The target is a bacterial addiction module antidote protein of the HigA family, the antitoxin half of a toxin–antitoxin pair. The site combines helices and adjoining loops, with acidic side chains, a hydrophobic patch and an exposed arginine.

Target sequence: MTDQLPNIHPGEILFEDFIEPLGLTKNALANAIGVPATRIGEITRGARAITADTDIRLSRFLGTSEGYWLRLQNAYDLEQARRRGRYDGIRPRAA

Starting nanobody (VHH) sequence: EVQLVESGGGLVQPGRSLTLSCAASGFSVRYRAVGWYRQAPGKQRELVAAIFLDDTDYADSVKGRFTISRDNAKNSIYLQMNSLRPEDTALYYCAKGVLVEGFDFQGAKVDYWGQGTQVTVSS

Predicted structure:
């Protein structure tokens, strides 16, 4: 019952691995990468996806590789779909 | 609080196998770059194996002999070391990193290290 692992939004990783340890505020990060502060707030609480534009901005400021955040977003989105959706009726094309 | 706790090191004869374990807490291993580094006496710490999401990478010297794996439910990573050689003797560290310089694990910035577990391969 309890061992479905939480699906972790990339905004949580942004907060835990970068914002908090670097002593940044969400506003300071938003200003540094040229986006509205509400975008960072929404991302860190899991309400907004990280787009390619935001990935590039984060990579420039934080030193992450371009695509790091997109890969995390992609993993999140696939896992959300697996938990919510029903795909068992779709059969592979015969090989 | 991030913690990495290695276990499974020891003294083994050449050609034998060991499995190292690393229990992580304070973060999910599924969503971070994690891996194994080693440091032999008088040498720099070097990457042995790493995993991020579905991608793995290995040092050339261990390819085909070592396998990294991850158990998301136990929040742990493992290093299966087969066909051990005396040059594999080292202190082995579990590490949590962040990918920099594309998706090359050699360029990963390591945020946290474990305490290390000694592997000694000797007759």
């Amino acid at each position: 019952m309890t061992d479905q692992l939480p699906n972790i939004h990339p905004g949580e990783i942004l907060f835990e691995d970068f914002i908090e340890p670097l002593g940044l505020t969400k506003n300071a990060l938003a200003n540094a990468i040229g986006v509205p502060a509400t975008r960072i707030g929404e991302i860190t609480r899991g309400a907004r996806a990280i787009t390619a534009d935001t990935d590039i901005r984060l990579s420039r400021f934080l030193g992450t590789s371009e695509g790091y955040w997109l890969r995390l977003q992609n993993a999140y989105d696939l896992e959300q779909a697996r938990r919510r959706g029903r795909y068992d009726g779709i059969r592979p094309r015969a090989a | 609080e991030v913690q990495l706790v290695e276990s499974g090191g020891g003294l083994v004869q050449p050609g034998r196998s060991l499995t190292l374990s690393c229990a992580a807490s304070g973060f999910s291993v599924r969503y971070r770059a994690v891996g194994w580094y080693r440091q032999a006496p008088g040498k720099q710490r070097e990457l042995v194996a790493a995993i991020f999401l579905d991608d793995t990478d290995y040092a050339d010297s261990v390819k085909g002999r070592f396998t990294i794996s991850r158990d998301n439910a136990k929040n742990s990573i493992y290093l299966q070391m087969n066909s051990l050689r005396p040059e594999d003797t080292a202190l082995y560290y579990c590490a949590k990193g962040v990918l920099v310089e594309g998706f090359d694990f050699q360029g990963a910035k390591v945020d946290y290290w474990g305490q290390g577990t000694q592997v000694t391969v000797s007759s």

All structures and binding effects described here were computed, not measured. Numbering is sequential along each chain rather than by an antibody scheme.

At the start, the binder's CDR1 lay against target Asn7, Ile8, Ile13, Glu16 and Asp17. CDR2 covered target Tyr68, Arg71 and Leu72, while CDR3 reached target Asp17, Phe18 and the loop around Ser65. Each mutant was compared with its parent, the best design up to that point.

## Arg32Asn/Val100Gln

Binder Arg32 rested on target Ile13 and formed salt bridges with Glu16 and Asp17, while binder Val100 only grazed target Gly63 and Ser65. The mutant ranked far lower and could not be placed reliably on the target. Loss of the salt bridges is a plausible cause, though the changes were not separated.

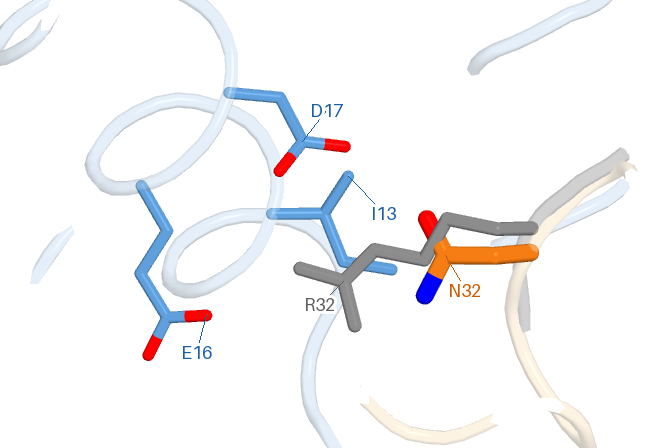
Arg32Asn laid onto the parent's pose, with the old side chain gray, the new one orange and target Ile13, Glu16 and Asp17 blue. Each close-up shows one of several predicted models, with close polar atoms joined by dashes; only those that persist from model to model count as bonds in the text.

## Arg32Lys/Phe52Leu

This mutant kept a positive charge at binder position 32 and replaced Phe52, which sat against target Tyr68, Arg71 and Leu72. Predicted affinity fell sharply, and no dependable pose emerged. Lysine's shorter reach, leucine's smaller surface or both may have been responsible.

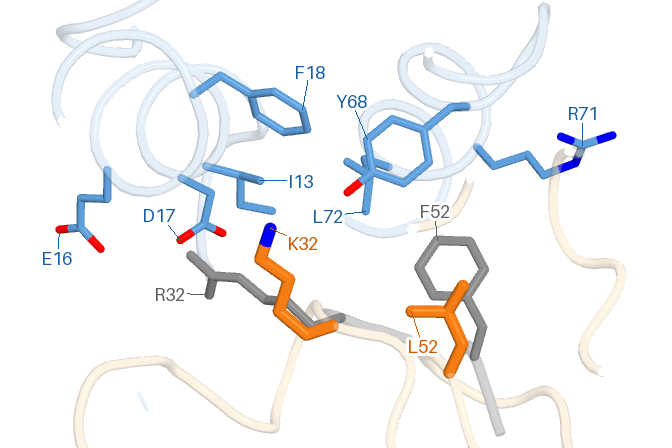
Arg32Lys/Phe52Leu beside target Ile13, Glu16, Asp17, Tyr68, Arg71 and Leu72.

## Leu53Asp

Leu53 in CDR2 leaned on target Arg71. Aspartate here was computed to be strongly unfavorable, even though it made a salt bridge with that arginine. Binder Asp55 already paired with target Arg71, so another carboxylate probably could not repay the lost packing and the cost of shedding water.

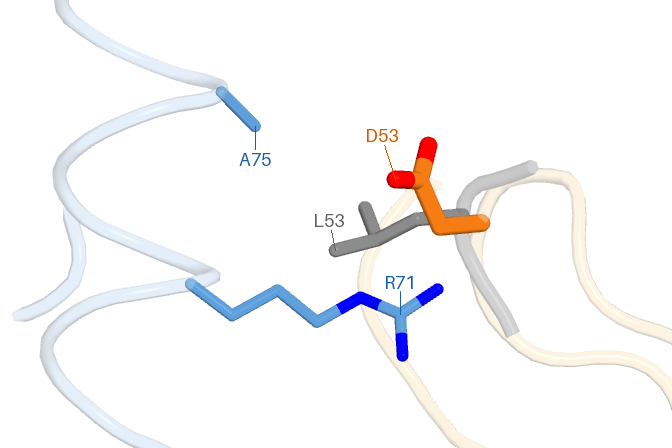
Leu53Asp with target Arg71 and Ala75.

## Arg32Thr/Leu99His

Binder Arg32, partner of the target's acidic pair, was changed along with Leu99, whose backbone hydrogen-bonded to that of target Ser65. The mutant was expected to be a much weaker binder. Its placement was too uncertain to interpret, but the missing positive charge was again a suspect.

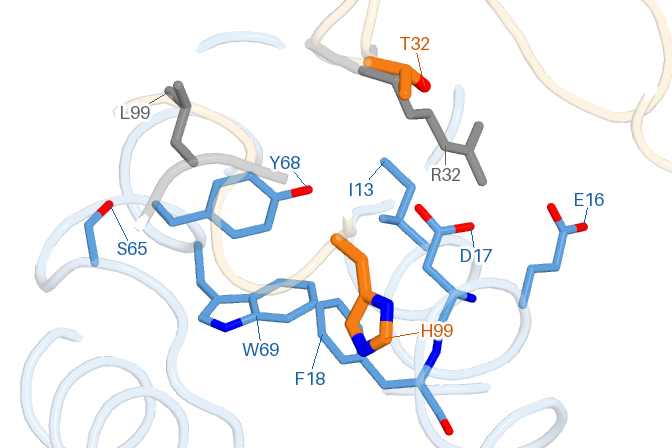
Arg32Thr/Leu99His laid onto the parent's pose, near target Glu16, Asp17, Ser65 and Tyr68.

## Tyr31Ile/Arg32Tyr

Binder Tyr31 hydrogen-bonded to target Asn7 and lay against Ile8 and Ile13. Changing it together with the salt-bridging Arg32 gave a mutant that ranked far lower, with no trustworthy pose. Isoleucine has no side chain hydrogen bond to offer and tyrosine no positive charge, so either could have contributed.

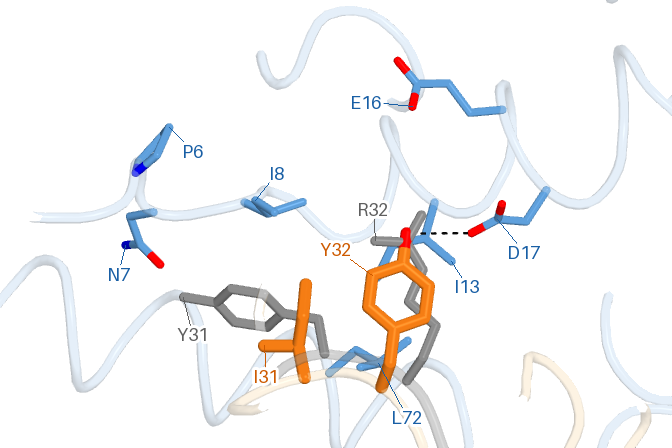
Tyr31Ile/Arg32Tyr near target Asn7, Ile8, Ile13, Glu16 and Asp17.

## Tyr31His/Arg32Gly

Here the binder ring facing target Asn7 became smaller, and the side chain reaching target Glu16 and Asp17 was removed. Predicted affinity fell steeply, and the binding geometry was unresolved. Glycine may have loosened CDR1 as well as giving up the charge. The starting design remained the parent.

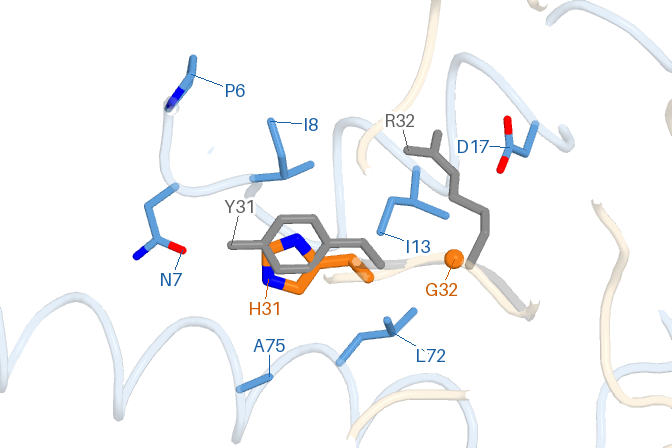
Tyr31His/Arg32Gly with target Asn7, Ile8, Ile13 and Asp17.

## Phe52Trp/Asp104Thr

Binder Phe52 touched target Tyr68, Arg71 and Leu72, whereas binder Asp104 made no lasting contact. The mutant ranked higher and became the parent. Trp52 kept the same partners, Thr104 stayed off the target, and binder Phe103 gained packing against target Ser65. The larger indole may cover the patch better, although removing a negative charge could also have helped.

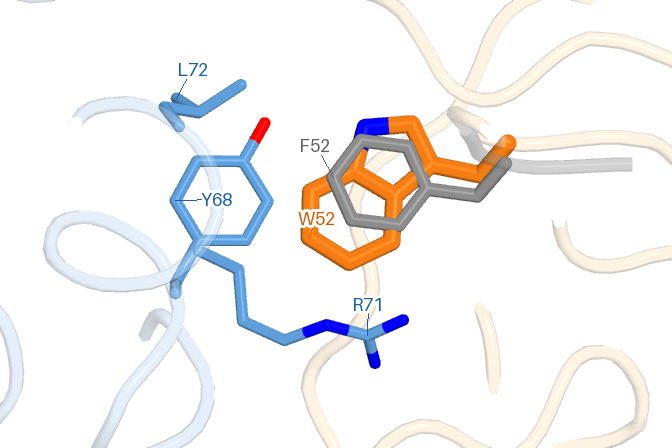
Phe52Trp against target Tyr68, Arg71 and Leu72.

## Tyr31Arg

In this parent, binder Tyr31 hydrogen-bonded to target Asn7 and touched Ile8, Ile13 and Ala75. Predicted affinity rose with arginine, and the change was carried forward. Arg31 preserved those contacts, and its neighbor Arg30 gained a hydrogen bond to the backbone of target Pro6. Arginine's long stem and polar tip can apparently do tyrosine's work here, perhaps while letting CDR1 settle more closely.

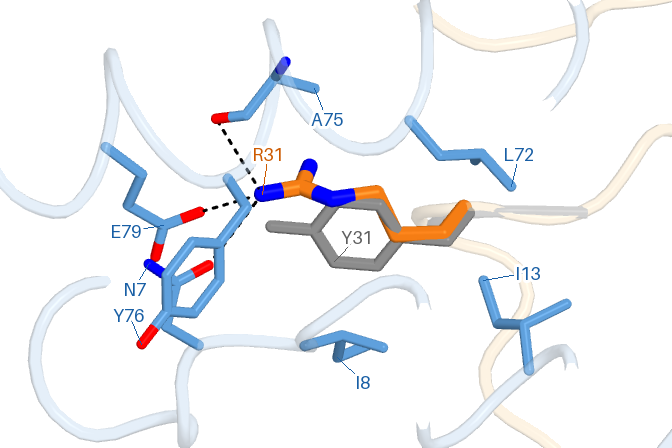
Tyr31Arg among target Asn7, Ile8, Ile13, Ala75 and Glu79.

## Lys96Arg/Val98Ile

In CDR3, Lys96 formed a salt bridge with target Asp17, and Val98 nestled against target Phe18 and Tyr68. These conservative changes were computed to be unfavorable. Arg96 kept the bridge, while Ile98 still touched target Phe18 but traded Tyr68 for Thr64. There may be little room for larger side chains in this corner.

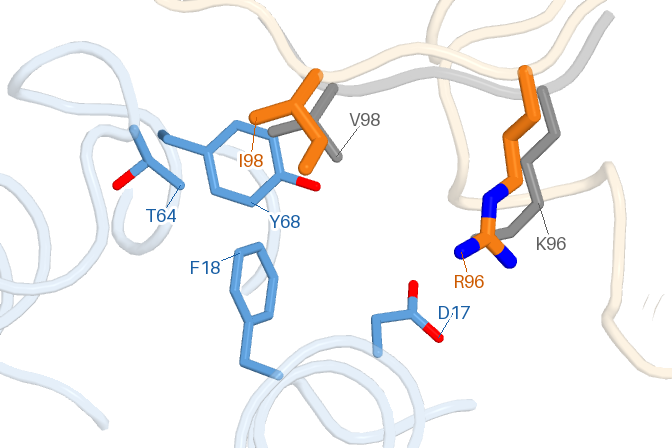
Lys96Arg/Val98Ile with target Asp17, Phe18, Thr64 and Tyr68.

## Arg31Tyr/Trp52Phe

Binder Arg31, by target Asn7, and Trp52, on the target's Tyr68 patch, reverted to their starting identities, leaving only Asp104Thr. The mutant ranked far below the parent. Phe52 had the same partners, but Tyr31 missed target Ala75 and binder Arg30 came off target Ile8. This suggests that the earlier gains depended on positions 31 and 52 more than on Thr104 alone.

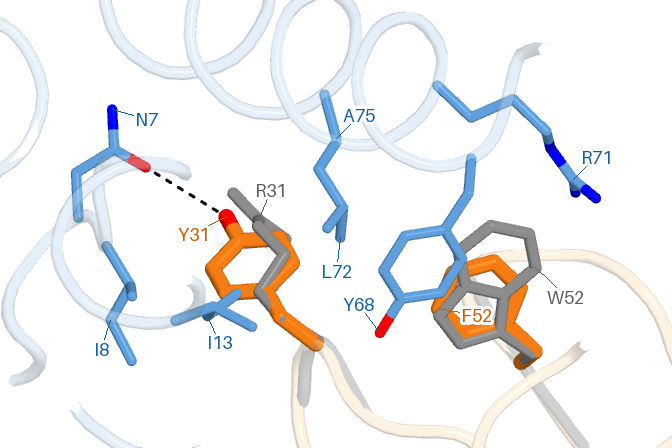
Arg31Tyr/Trp52Phe beside target Asn7, Ile8, Tyr68, Arg71, Leu72 and Ala75.

## Arg32Lys/Phe103Trp

Binder Arg32 held the acidic pair, while Phe103 lay along target Ser65 through Tyr68 and Arg71, with a backbone hydrogen bond to Ser65. The mutant was expected to be a weaker binder. Lys32 retained the salt bridges, but Trp103 only brushed target Ser65 and Arg71, and binder Asp111 came near the like-charged target Asp17. A poorly fitting indole seems likely, though the lysine may share the blame.

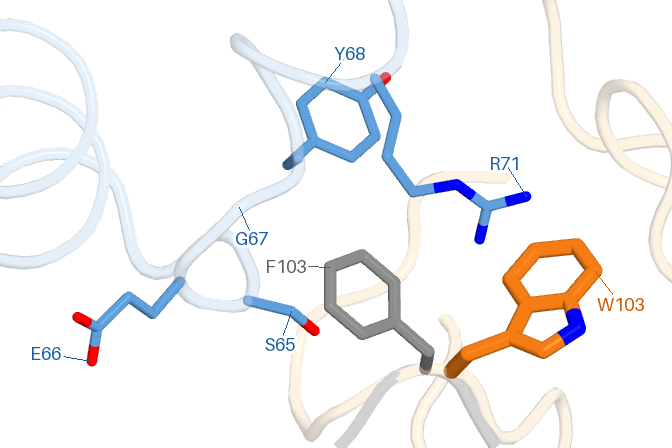
Phe103Trp alongside target Ser65, Glu66, Gly67, Tyr68 and Arg71.

## Ala33Leu/Val100Thr

Binder Ala33 had no persistent target contact, and Val100 touched target Gly63 while its backbone hydrogen-bonded to target Ser65. The pair was computed to be favorable and was kept in the new parent. Leu33 also made no regular contact, and Thr100 held the backbone bond but lost the packing. The contacts do not explain the gain; better support for the binder's own loops is one possibility.

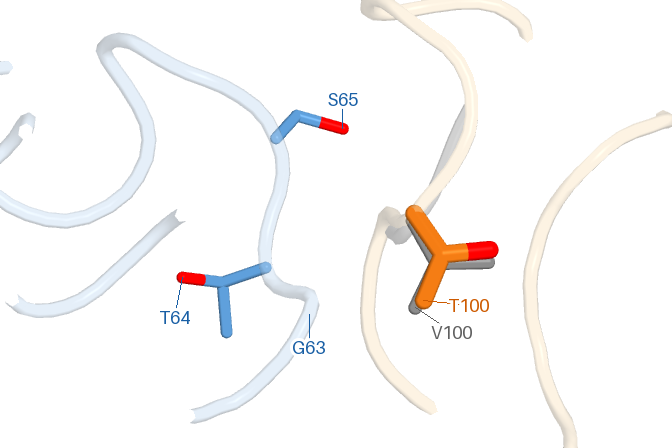
Val100Thr next to target Gly63, Thr64 and Ser65.

## Arg30Tyr/Arg32Tyr

Binder Arg30 now bonded to the backbone of target Pro6, touched Ile8 and paired with Glu79, close to target Arg83. Binder Arg32 still bridged the acidic pair. With tyrosine at both, predicted affinity fell a long way. Tyr30 kept the Pro6 bond and touched target Leu5 and Ile8, and Tyr32 hydrogen-bonded to target Glu16. Their salt bridges were gone, however, and binder Asp111 approached target Asp17, which points to an electrostatic penalty.

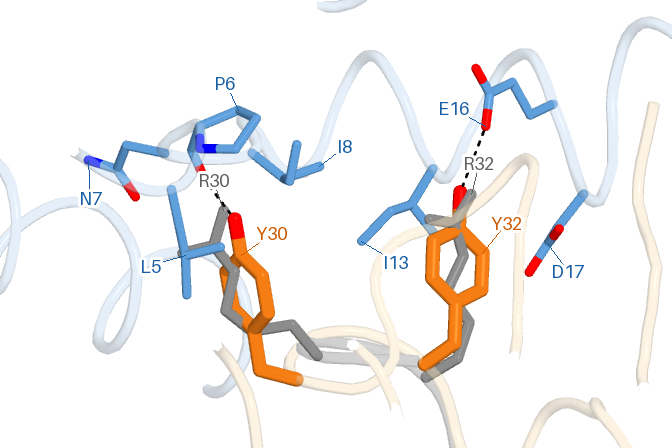
Arg30Tyr/Arg32Tyr with target Leu5, Pro6, Ile8, Ile13, Glu16 and Asp17.

## Arg32Gln

Binder Arg32, on target Ile13, Glu16 and Asp17, was next changed alone. The mutant ranked much lower. Gln32 still touched target Ile13 and hydrogen-bonded to Asp17, but the salt bridges vanished and binder Arg31 lost a bond to the backbone of target Ile8. This was the clearest sign that the position needs charge and that polarity is not enough.

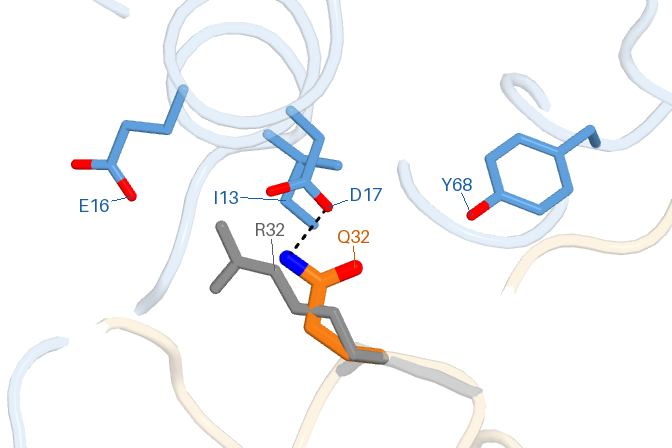
Arg32Gln facing target Ile13, Glu16, Asp17 and Tyr68.

## Thr100His/Phe103Tyr

The backbone of binder Thr100 bonded to target Ser65, and Phe103 spanned target Ser65 through Tyr68 and Arg71. Predicted affinity fell. His100 added packing and a hydrogen bond at target Gly63, but Tyr103 reached only target Ser65 and Glu66. Hydrogen bonds from binder Glu101 to target Ser65 and from binder Arg31 to target Ile8 were lost too. The added hydroxyl may have displaced the ring, though histidine could also have shifted the loop.

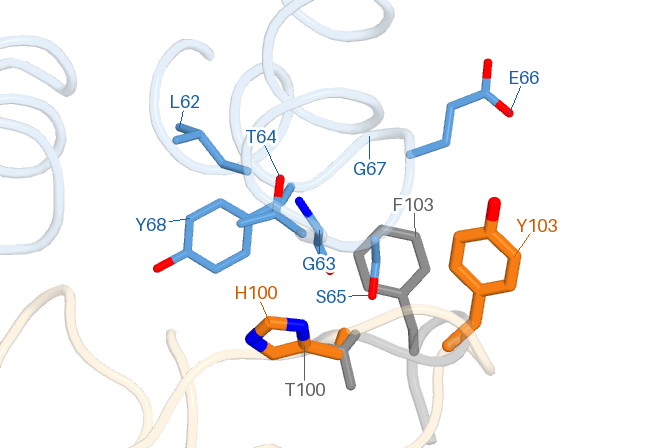
Thr100His/Phe103Tyr along the target stretch from Leu62 to Tyr68.

## Arg31Tyr/Leu99Phe

Binder Arg31 hydrogen-bonded to target Asn7 and Ile8, touched Ala75 and by now paired with Glu79, while binder Leu99 held target Ser65 through its backbone. Predicted affinity was essentially unchanged, and the parent was retained. Tyr31 kept the Asn7 bond but not the salt bridge, and Phe99 added packing against target Tyr68. Binder Arg30 lost target Pro6 and Ile8, and binder Val98 lost target Phe18. The new aromatic contact may have offset these losses.

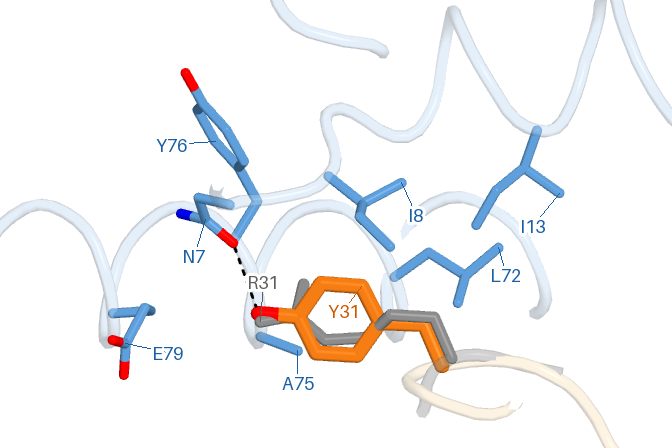
Arg31Tyr among target Asn7, Ile8, Ile13, Ala75 and Glu79.

## Gly102Ile/Phe103Ile

Binder Gly102 made a backbone hydrogen bond to target Ser65, and Phe103 covered the same loop along with target Tyr68 and Arg71. This mutant ranked lower. Ile102 lost contact, Ile103 touched only target Ser65, and binder residues 99 to 101 lost backbone bonds to that serine, although the Leu99 backbone-to-backbone bond survived. The turn may need glycine's flexibility, the flat ring beside it, or both.

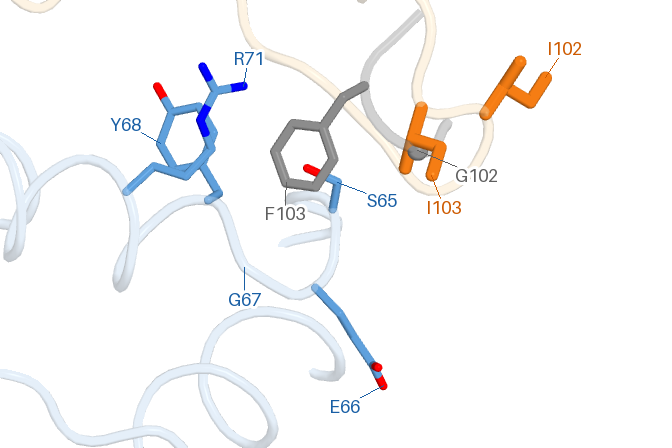
Gly102Ile/Phe103Ile near target Ser65, Glu66, Gly67, Tyr68 and Arg71.

## The final design and what the target wants

The best design carried Tyr31Arg/Ala33Leu/Phe52Trp/Val100Thr/Asp104Thr. It ranked far higher than the start, and its interface was modelled with confidence.

Final sequence: EVQLVESGGGLVQPGRSLTLSCAASGFSVRRRLVGWYRQAPGKQRELVAAIWLDDTDYADSVKGRFTISRDNAKNSIYLQMNSLRPEDTALYYCAKGVLTEGFTFQGAKVDYWGQGTQVTVSS

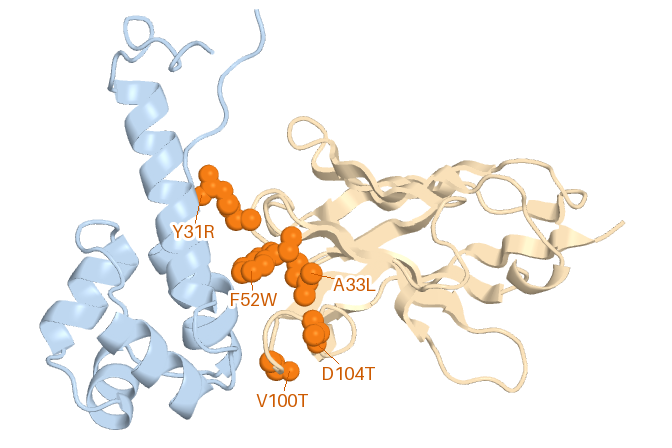
The final complex, with the target pale blue, the binder pale orange and side chains that differ from the start as orange spheres.

The predictions favor a positively charged CDR1. Binder position 32 matters most clearly, with arginine facing target Glu16 and Asp17. Every mutant with a neutral residue there ranked far lower, and lysine was never tested alone. Binder Arg30 and Arg31 suit the target's Pro6 to Ile8 segment and Glu79, although tyrosine at 31 was tolerated alongside Phe99.

In CDR2, they favor a large aromatic at 52, with tryptophan in the best design, and leucine over aspartate at 53 against target Arg71. In CDR3, they favor Lys96 by target Asp17, a compact Val98 on target Phe18, and a turn whose backbone grips target Ser65, with Gly102 and Phe103 intact. They argue against neutralizing position 32, trading the packing at 53 for another salt bridge, or replacing the phenyl ring at 103, though that was only tried together with other changes.